# Designing a minibinder for a putative pre-16S rRNA nuclease

The chemical problem at this site is how to cover aromatic and methionine side chains that lie among charges of both signs. Burying the nonpolar surface is favorable, but a charge that loses its water needs a partner. The target is a putative pre-16S rRNA nuclease from Salinisphaeraceae, and the binder is a helical protein of 92 residues. Every structure and binding effect described here is computed rather than measured.

Target sequence: MPDSGPPDVVLGFDFGMRRIGVAVGSGVSGSAQALTTLHHSGDGPDWAAVRRLVGEWRPQALVVGLPLLESGEEQPITGHARWFMRELGAQFNLPIHQADERFTSTEALARLRTERASGARRKRLSKGDTDAMAAQIILETWLISHRDG

Starting binder: QELDVDEVLKVLNPNSIIRLTFRVYDDIVDDEDEDESEEEKKKKASKLDNYFYALTSGKMDEEELREFIRFLIENMSEENREELKRMVRRNQ

Modelled complex:
């Protein structure tokens, strides 16, 4: 059994200036599920809601998507994600990891096309659930990448 | 009464400036003026992104901070402007 696998329970975040997509994942199964989308209350992140999710799921680590340019260079919105990571670190005594969204965006598209072609179980998602689905794909990609090192 | 950059800076700290930034981002994106094009909104949002990045990375000097606060004041909604005015008066 691998000794260095990802944590049993992880929360993943897709941070934006208007909304935060949230997903929950398992290092045991390597899969994630879209959980919710948090809407900012006008003062930025709804920290009460984030604290409730962390209290409910008791994750062993947090993962935040990092939106780099295709070149690997940072852009201003990369800084937003890094700011959110620092704020999470200030709020919680948990490991905070970054997930490179460049590969996540490609994987999300491929996954959606695969699910439609295969006739897999379909869930109707609201427009608000799109951010949560992005968080799911971000977290799934991270879990897969960190299973093998 | 007009908001003065120096008076606003006396009542704000880095965290409150960050919170104000989120509010003004919403004001810019949620078109208050029907004449403003989507391209103009994108330019304003991009400028705000640049200021936020500079602020949160510790690379904003005092002159740039003043320009940032002026930008926020110029682009906030009337609702947010009245809230900020109240904050300034309460601290006097």
């Amino acid at each position: 059994m691998p000794d260095s696998g990802p944590p049993d329970v992880v929360l993943g975040f897709d941070f934006g200036m208007r909304r935060i997509g949230v997903a929950v994942g398992s290092g045991v199964s390597g899969s994630a599920q879209a959980l919710t989308t948090l809407h900012h209350s006008g003062d930025g992140p709804d920290w009460a809601a984030v604290r409730r999710l962390v209290g409910e799921w008791r994750p062993q680590a947090l993962v935040v998507g990092l939106p780099l340019l295709e070149s690997g260079e940072e852009q201003p919105i990369t800084g937003h994600a890094r700011w959110f990571m620092r704020e999470l670190g200030a709020q919680f005594n948990l490991p905070i990891h970054q997930a490179d969204e460049r590969f996540t965006s490609t994987e999300a598209l491929a996954r959606l096309r695969t699910e439609r072609a295969s006739g897999a179980r379909r869930k109707r998602l609201s427009k608000g659930d799109t951010d949560a689905m992005a968080a799911q794909i971000i977290l799934e990609t991270w879990l897969i990448s960190h299973r093998d090192g | 009464q007009e908001l003065d950059v120096d008076e606003v800076l006396k009542v704000l700290n880095p965290n409150s400036i960050i919170r104000l930034t989120f509010r003004v981002y919403d004001d810019i994106v949620d078109d208050e003026d029907e004449d403003e094009s989507e391209e103009e909104k994108k330019k304003k949002a991009s400028k705000l992104d640049n200021y936020f990045y500079a602020l949160t990375s510790g690379k904003m000097d005092e002159e740039e901070l003043r320009e940032f606060i002026r930008f926020l004041i110029e682009n906030m909604s009337e609702e947010n402007r009245e809230e900020l005015k109240r904050m300034v008066r309460r601290n006097q």

The target presents F15, M17 and R18 on a strand and its adjoining loop, D43 on another loop, and G79, H80, W83 and R86 along a helix. The binder meets them with helices 2 and 3. Each variant is made from the template, meaning the best design so far, and every replacement is in the binder.

## 1. D49->G

In the starting design, D49 on helix 3 rests against target H80. The call for D49->G is that predicted binding is sharply down.

The variant cannot be placed reliably on the target, and the template stays. Glycine removes the side chain and makes the helix more flexible, either of which could explain the loss.

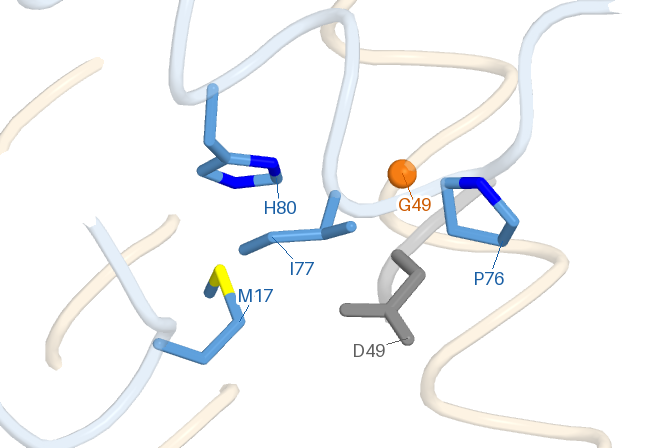
D49->G near target M17, P76, I77 and H80, with the old side chain in gray, the new one in orange and target residues in blue. The close-ups each come from a single predicted structure, whose polar contacts are dashed; a bond that most other predictions lack is treated as absent in the text.

## 2. R23->E + D26->H + F52->Y

On helix 2, R23 forms a salt bridge with target D43, as D26 does with target R18. On helix 3, F52 lies against target H80 and W83. Following these replacements, the modelled complex shows severely impaired binding.

No trustworthy binding geometry emerges, and none of them is kept. A glutamate facing target D43 would plausibly be repelled, but its effect cannot be separated from the others.

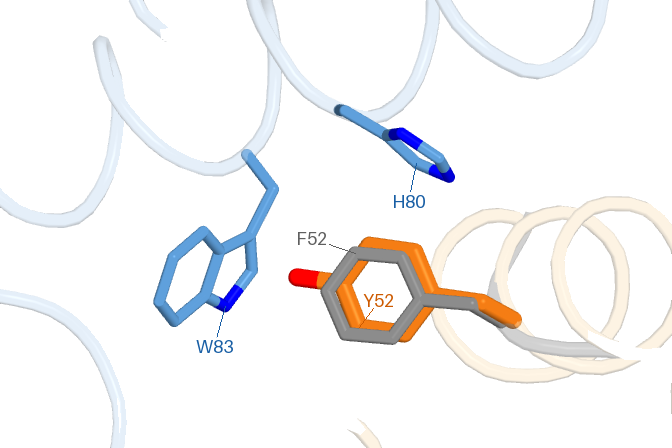
F52->Y beside target H80 and W83, with the variant superimposed on the template's pose.

## 3. I18->V

I18 on helix 2 touches target W83. With I18->V, the predicted interaction is essentially undisturbed.

Valine still reaches that ring, which suggests that isoleucine's extra carbon contributes little. The template retains I18.

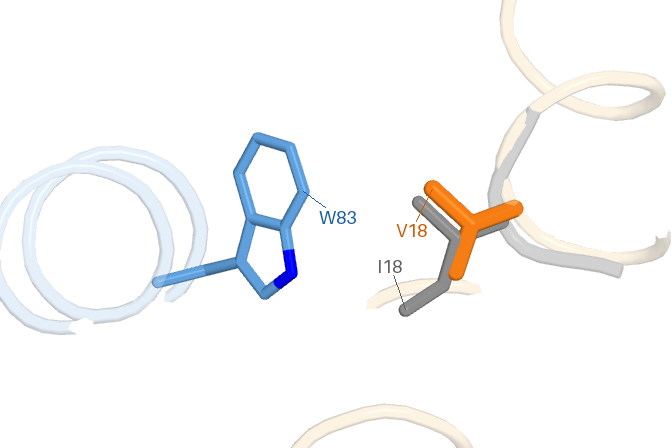
I18->V next to target W83.

## 4. D26->G

D26 on helix 2 lies against target R18 and pairs with its charge. The takeaway for D26->G is that computed binding improves.

G26 only grazes the arginine, so the contacts do not explain the gain. Binder D30 also pairs with target R18, which may make the aspartate at 26 dispensable. G26 enters the template.

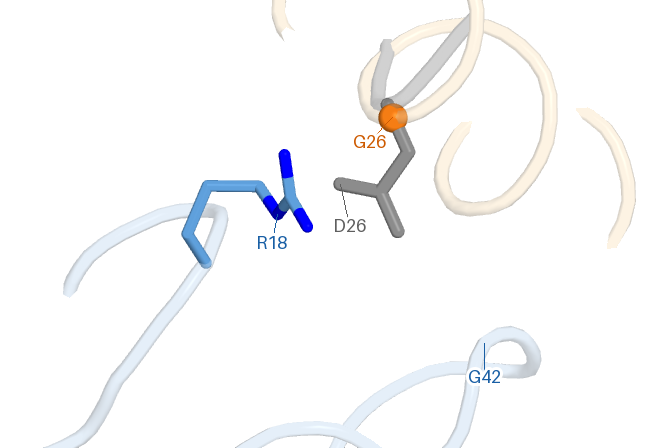
D26->G with target R18 and G42.

## 5. Y53->N

Y53 on helix 3 covers target P76 and G79. When Y53->N is introduced, the complex is predicted to be much weaker.

The binder's placement becomes uncertain, and Y53 stays. Proline and glycine offer a shallow surface that suits a broad ring, and asparagine is probably too short and polar to cover it.

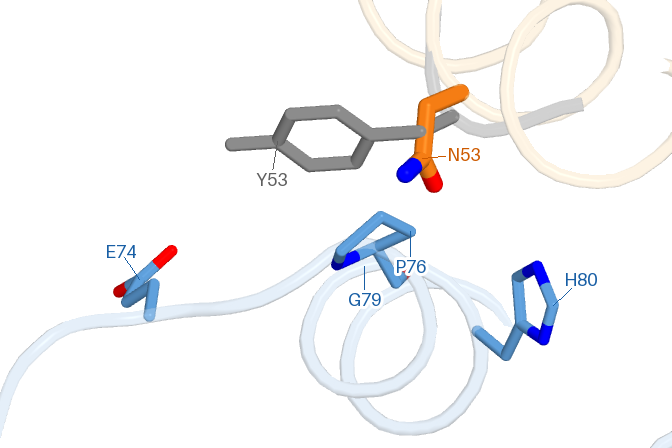
Y53->N among target E74, P76, G79 and H80.

## 6. R19->P + F22->L + V29->A

All three positions lie on helix 2. R19 leans on target D43, V29 brushes target R18, and F22 nestles among target F15, M17, H40, D43, G44, P45 and W83. Here the call is that expected binding is far down.

The model settles on no dependable complex, so the template stands. Leucine may underfill the space around F22, and proline may distort the helix, but no single replacement can be blamed.

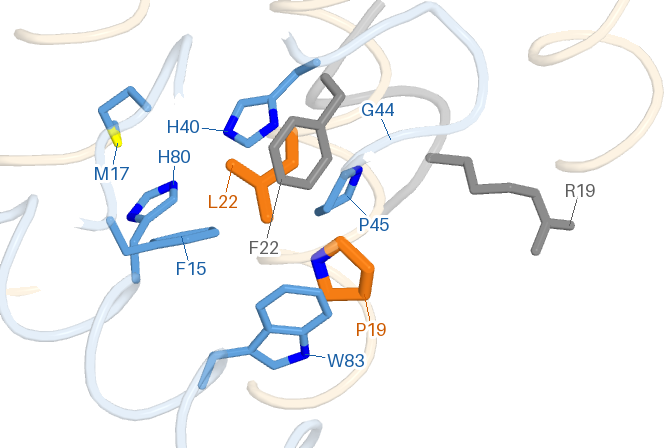
F22->L and R19->P with target F15, M17, H40, G44, P45, H80 and W83.

## 7. R19->I

This variant changes only R19, the helix 2 residue lying along target D43. Following R19->I, the complex shows greatly impaired binding in the prediction.

There is no reliable structure to inspect. A branched hydrocarbon likely suits the acidic loop less well than a long, flexible, positive side chain. R19 remains.

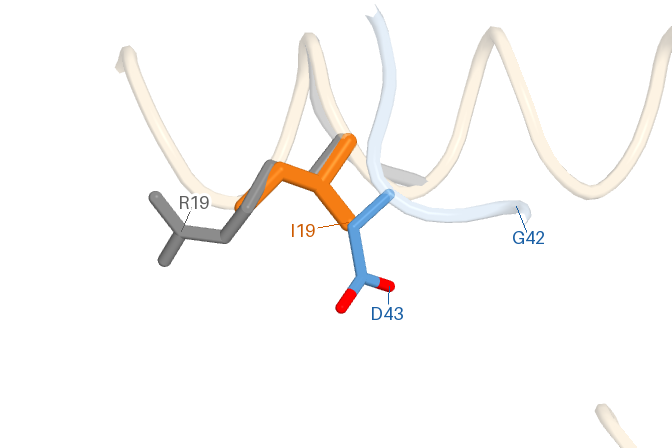
R19->I beside target G42 and D43.

## 8. S16->D + V29->E + S57->E

S16 on helix 2 and S57 on helix 3 have no consistent contact with the target, while V29 just reaches target R18. Due to these replacements, the modelled interaction is reinforced.

E29 lies against target R18 and forms a salt bridge with it, and E57 pairs with target R82 and R86. D16 finds no partner. Nearby, binder F52 gains contact with target M17, while binder Y25 loses contact with target R18. Charge pairing at the edges of the site is the likely benefit, though the individual contributions are unresolved. All three replacements are carried forward.

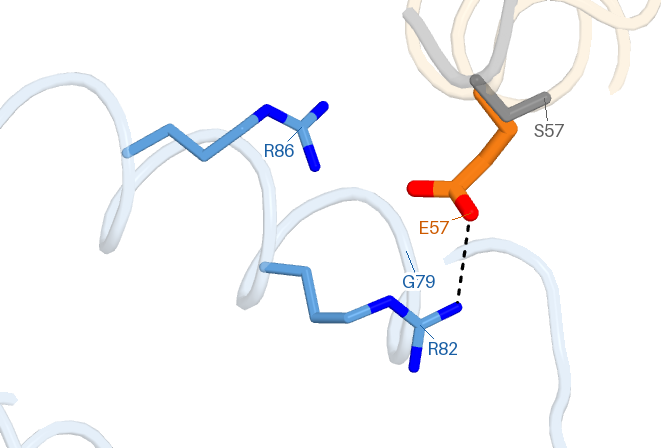
S57->E with target G79, R82 and R86.

## 9. E29->D + D49->M + F52->D

Binder E29 pairs with target R18. On helix 3, D49 meets target H80 through packing and a backbone hydrogen bond, and F52 touches target M17, H80 and W83. The takeaway for this set is that predicted binding deteriorates badly.

No convincing arrangement is found, and the template is unchanged. Putting a carboxylate where a ring covers nonpolar surface is a likely cost, although the shorter acid at 29 and the methionine at 49 may also contribute.

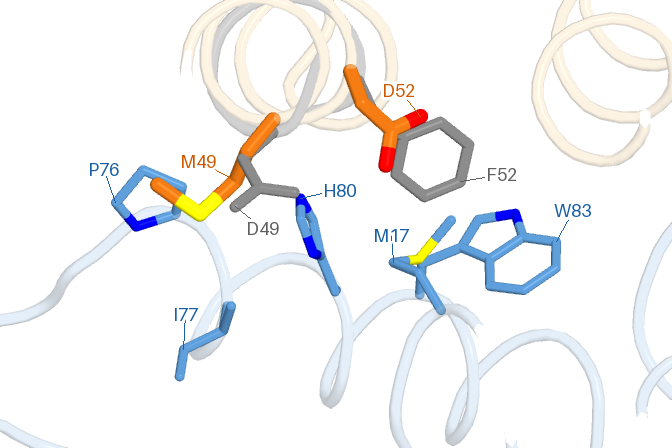
D49->M and F52->D near target M17, P76, I77, H80 and W83, with the variant overlaid on the template's pose.

## 10. F52->W

F52 on helix 3 sits against target M17, H80 and W83. When F52->W is introduced, the computed complex is tighter.

W52 keeps those neighbors, reaches target G79 and forms a hydrogen bond to its backbone. The indole offers both a wider face and an NH donor, which probably accounts for the gain.

The surroundings adjust too. Binder R23 now touches target G42, binder Y25 hydrogen-bonds to target H80, and binder E29 pairs with target K127. Binder D49 gives up its packing and backbone hydrogen bond with target H80, and binder E57 its salt bridge with target R82. W52 joins the template.

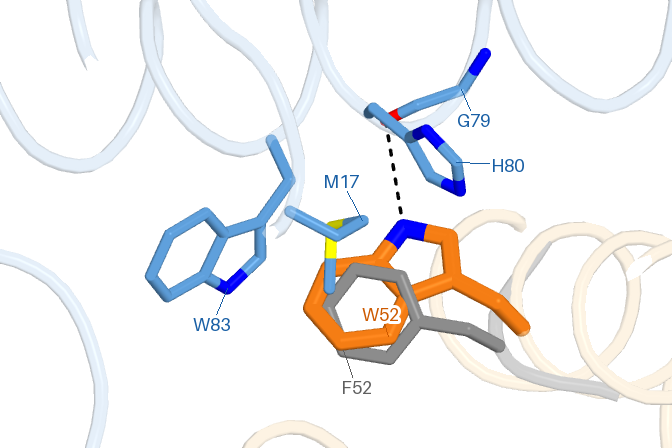
F52->W among target M17, G79, H80 and W83.

## 11. L12->F + R19->K + K85->R

L12 in a loop and K85 on helix 5 make no lasting contact with the target, whereas R19 rests on target D43. The call for this combination is that modelled binding is down.

K19 still touches the aspartate, and F12 and R85 remain unengaged, so the contacts reveal no cause. Lysine may be an imperfect substitute for arginine, but the other replacements could matter as well. None is adopted.

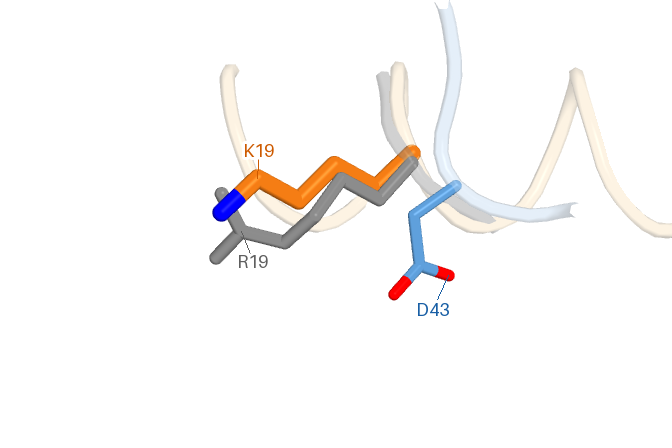
R19->K next to target D43.

## 12. E64->I

E64 sits on helix 4, outside the interface. Following E64->I, the complex is predicted to show impaired binding.

I64 does not engage the target either, leaving the result unexplained by contacts. An effect on the binder's own fold or charge is possible. E64 is retained.

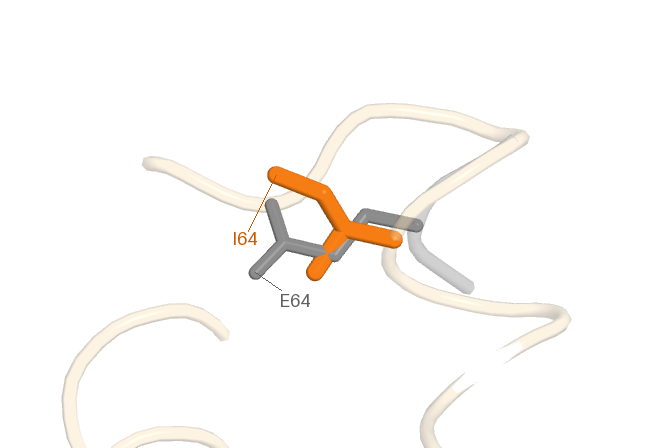
E64->I, with no target residue near enough to draw.

## 13. E36->V + S37->T + M87->Y

E36 and S37 lie in a binder loop and M87 on helix 5, all without a regular partner on the target. With these replacements, the computed interaction is largely undisturbed.

The new residues also stay out of the interface, which probably explains the tolerance. Binder R23 stops packing against target G42 at no evident cost. The template stays as it is.

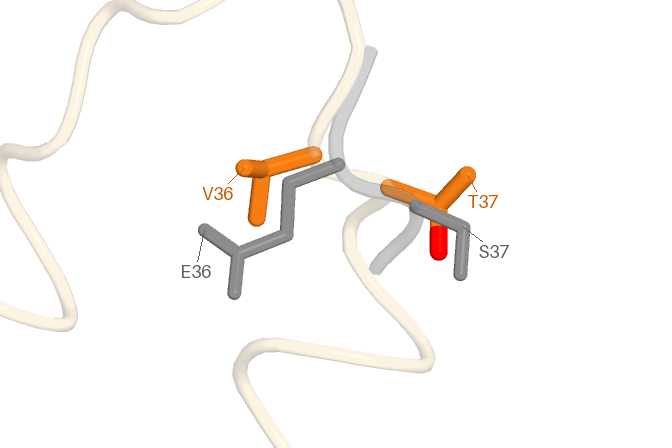
E36->V and S37->T, with no target residue close enough to show.

## 14. R19->Y

R19 on helix 2 contacts target D43. The takeaway for R19->Y is that expected binding deteriorates steeply.

Y19 touches target D43, G44 and W83, but binder F22 loses contact with target D43, and the hydrogen bond between the backbones of binder R23 and target G42 disappears. The ring may disturb the fit against this loop and, like isoleucine, it removes a positive charge beside an acid. Touching more of the target need not mean a better fit. R19 stays.

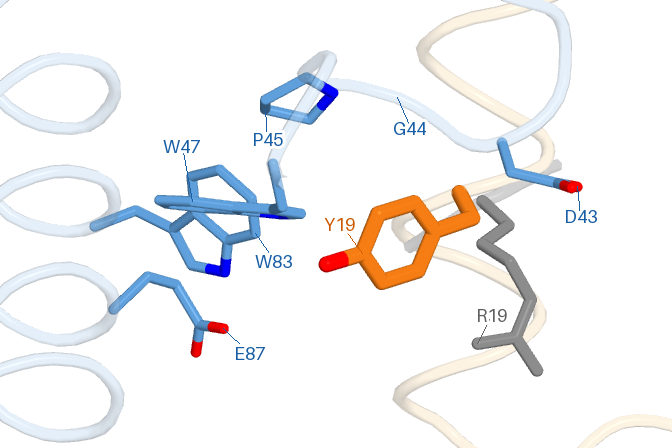
R19->Y with target D43, G44, P45, W47, W83 and E87.

## 15. I18->V + F22->W + R23->H

On helix 2, I18 touches target W83, and F22 fills the space between target F15, M17, W83 and the D43 loop. R23 pairs with target D43 and holds target G42 through packing and a backbone hydrogen bond. When these replacements are introduced, the predicted complex is far weaker.

The variant has no well-defined position on the target and is dropped. Since I18->V alone is tolerated in an earlier template, crowding by W22 or the loss of arginine at 23 is the more likely cause.

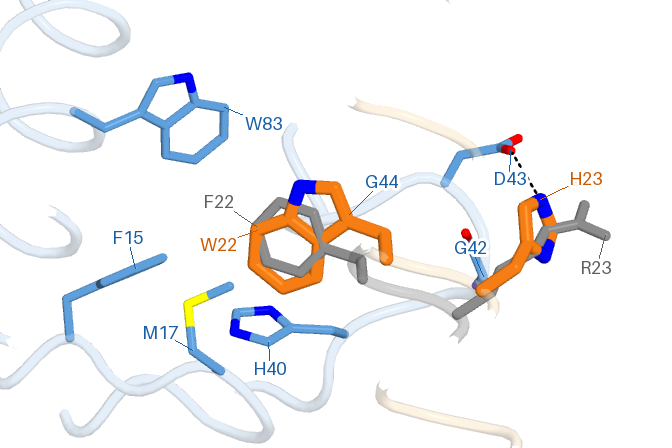
F22->W and R23->H among target F15, M17, H40, G42, D43, G44 and W83.

## 16. R19->K + R23->I + D30->G

Along helix 2, R19 touches target D43, R23 engages target G42 and D43, and D30 forms a salt bridge with target R18. The call here is that computed binding is down.

K19 and I23 both touch target D43, but the salt bridge and the links to target G42 made by position 23 are gone. G30 has no stable partner, and binder T56 loses contact with target W83. The missing charge pairs are a plausible cause, though neither is tested alone. The template is kept.

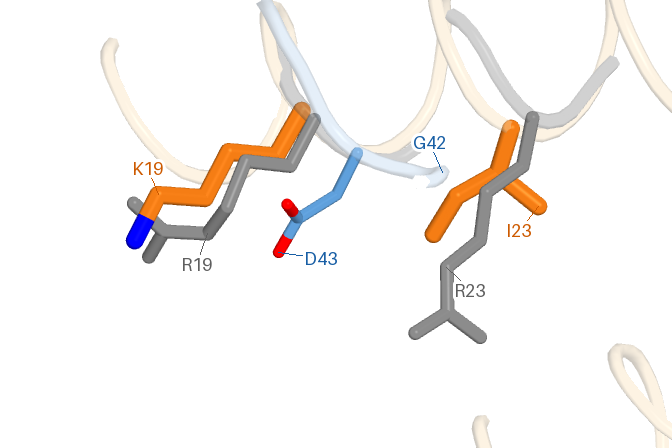
R23->I and R19->K beside target G42 and D43.

## What the target asks of a binder

The best design is variant 10, which carries S16->D + D26->G + V29->E + F52->W + S57->E. It is predicted to bind far better than the starting design, and its interface is modelled with confidence.

Final binder: QELDVDEVLKVLNPNDIIRLTFRVYGDIEDDEDEDESEEEKKKKASKLDNYWYALTEGKMDEEELREFIRFLIENMSEENREELKRMVRRNQ

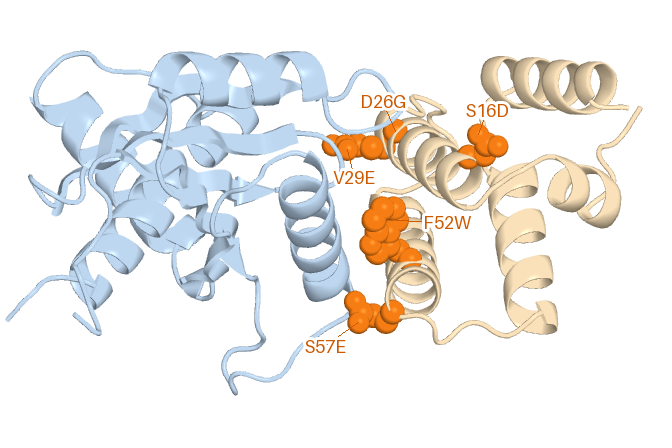
The whole final complex, with the target in pale blue, the binder in pale orange and the side chains that differ from the start as orange spheres.

The predictions favor an aromatic center. Binder F22 sits among target F15, M17, W83 and the D43 loop, and binder Y53 covers target P76 and G79 while hydrogen-bonding to target E74. Binder W52 combines broad packing with a hydrogen bond to the backbone of target G79. Single replacements support W52 and Y53, whereas the case for F22 rests on its contacts and on combined changes. Binder I18 and T56 flank target W83, with valine tolerated at 18, and binder Y25 and D49 supply hydrogen bonds to target H80.

Around this center, the predictions favor complementary charges: arginines at binder positions 19 and 23 facing target D43, acids at 29 and 30 facing target R18, and glutamate at 57 facing target R86. Not every salt bridge earns its place, since glycine does better than aspartate at 26.

They disfavor isoleucine or tyrosine at binder position 19, glycine at 49, asparagine at 53 and even isoleucine at 64, away from the interface. Every combination that replaces F22 or R23 also lowers predicted binding, so both are best left in place.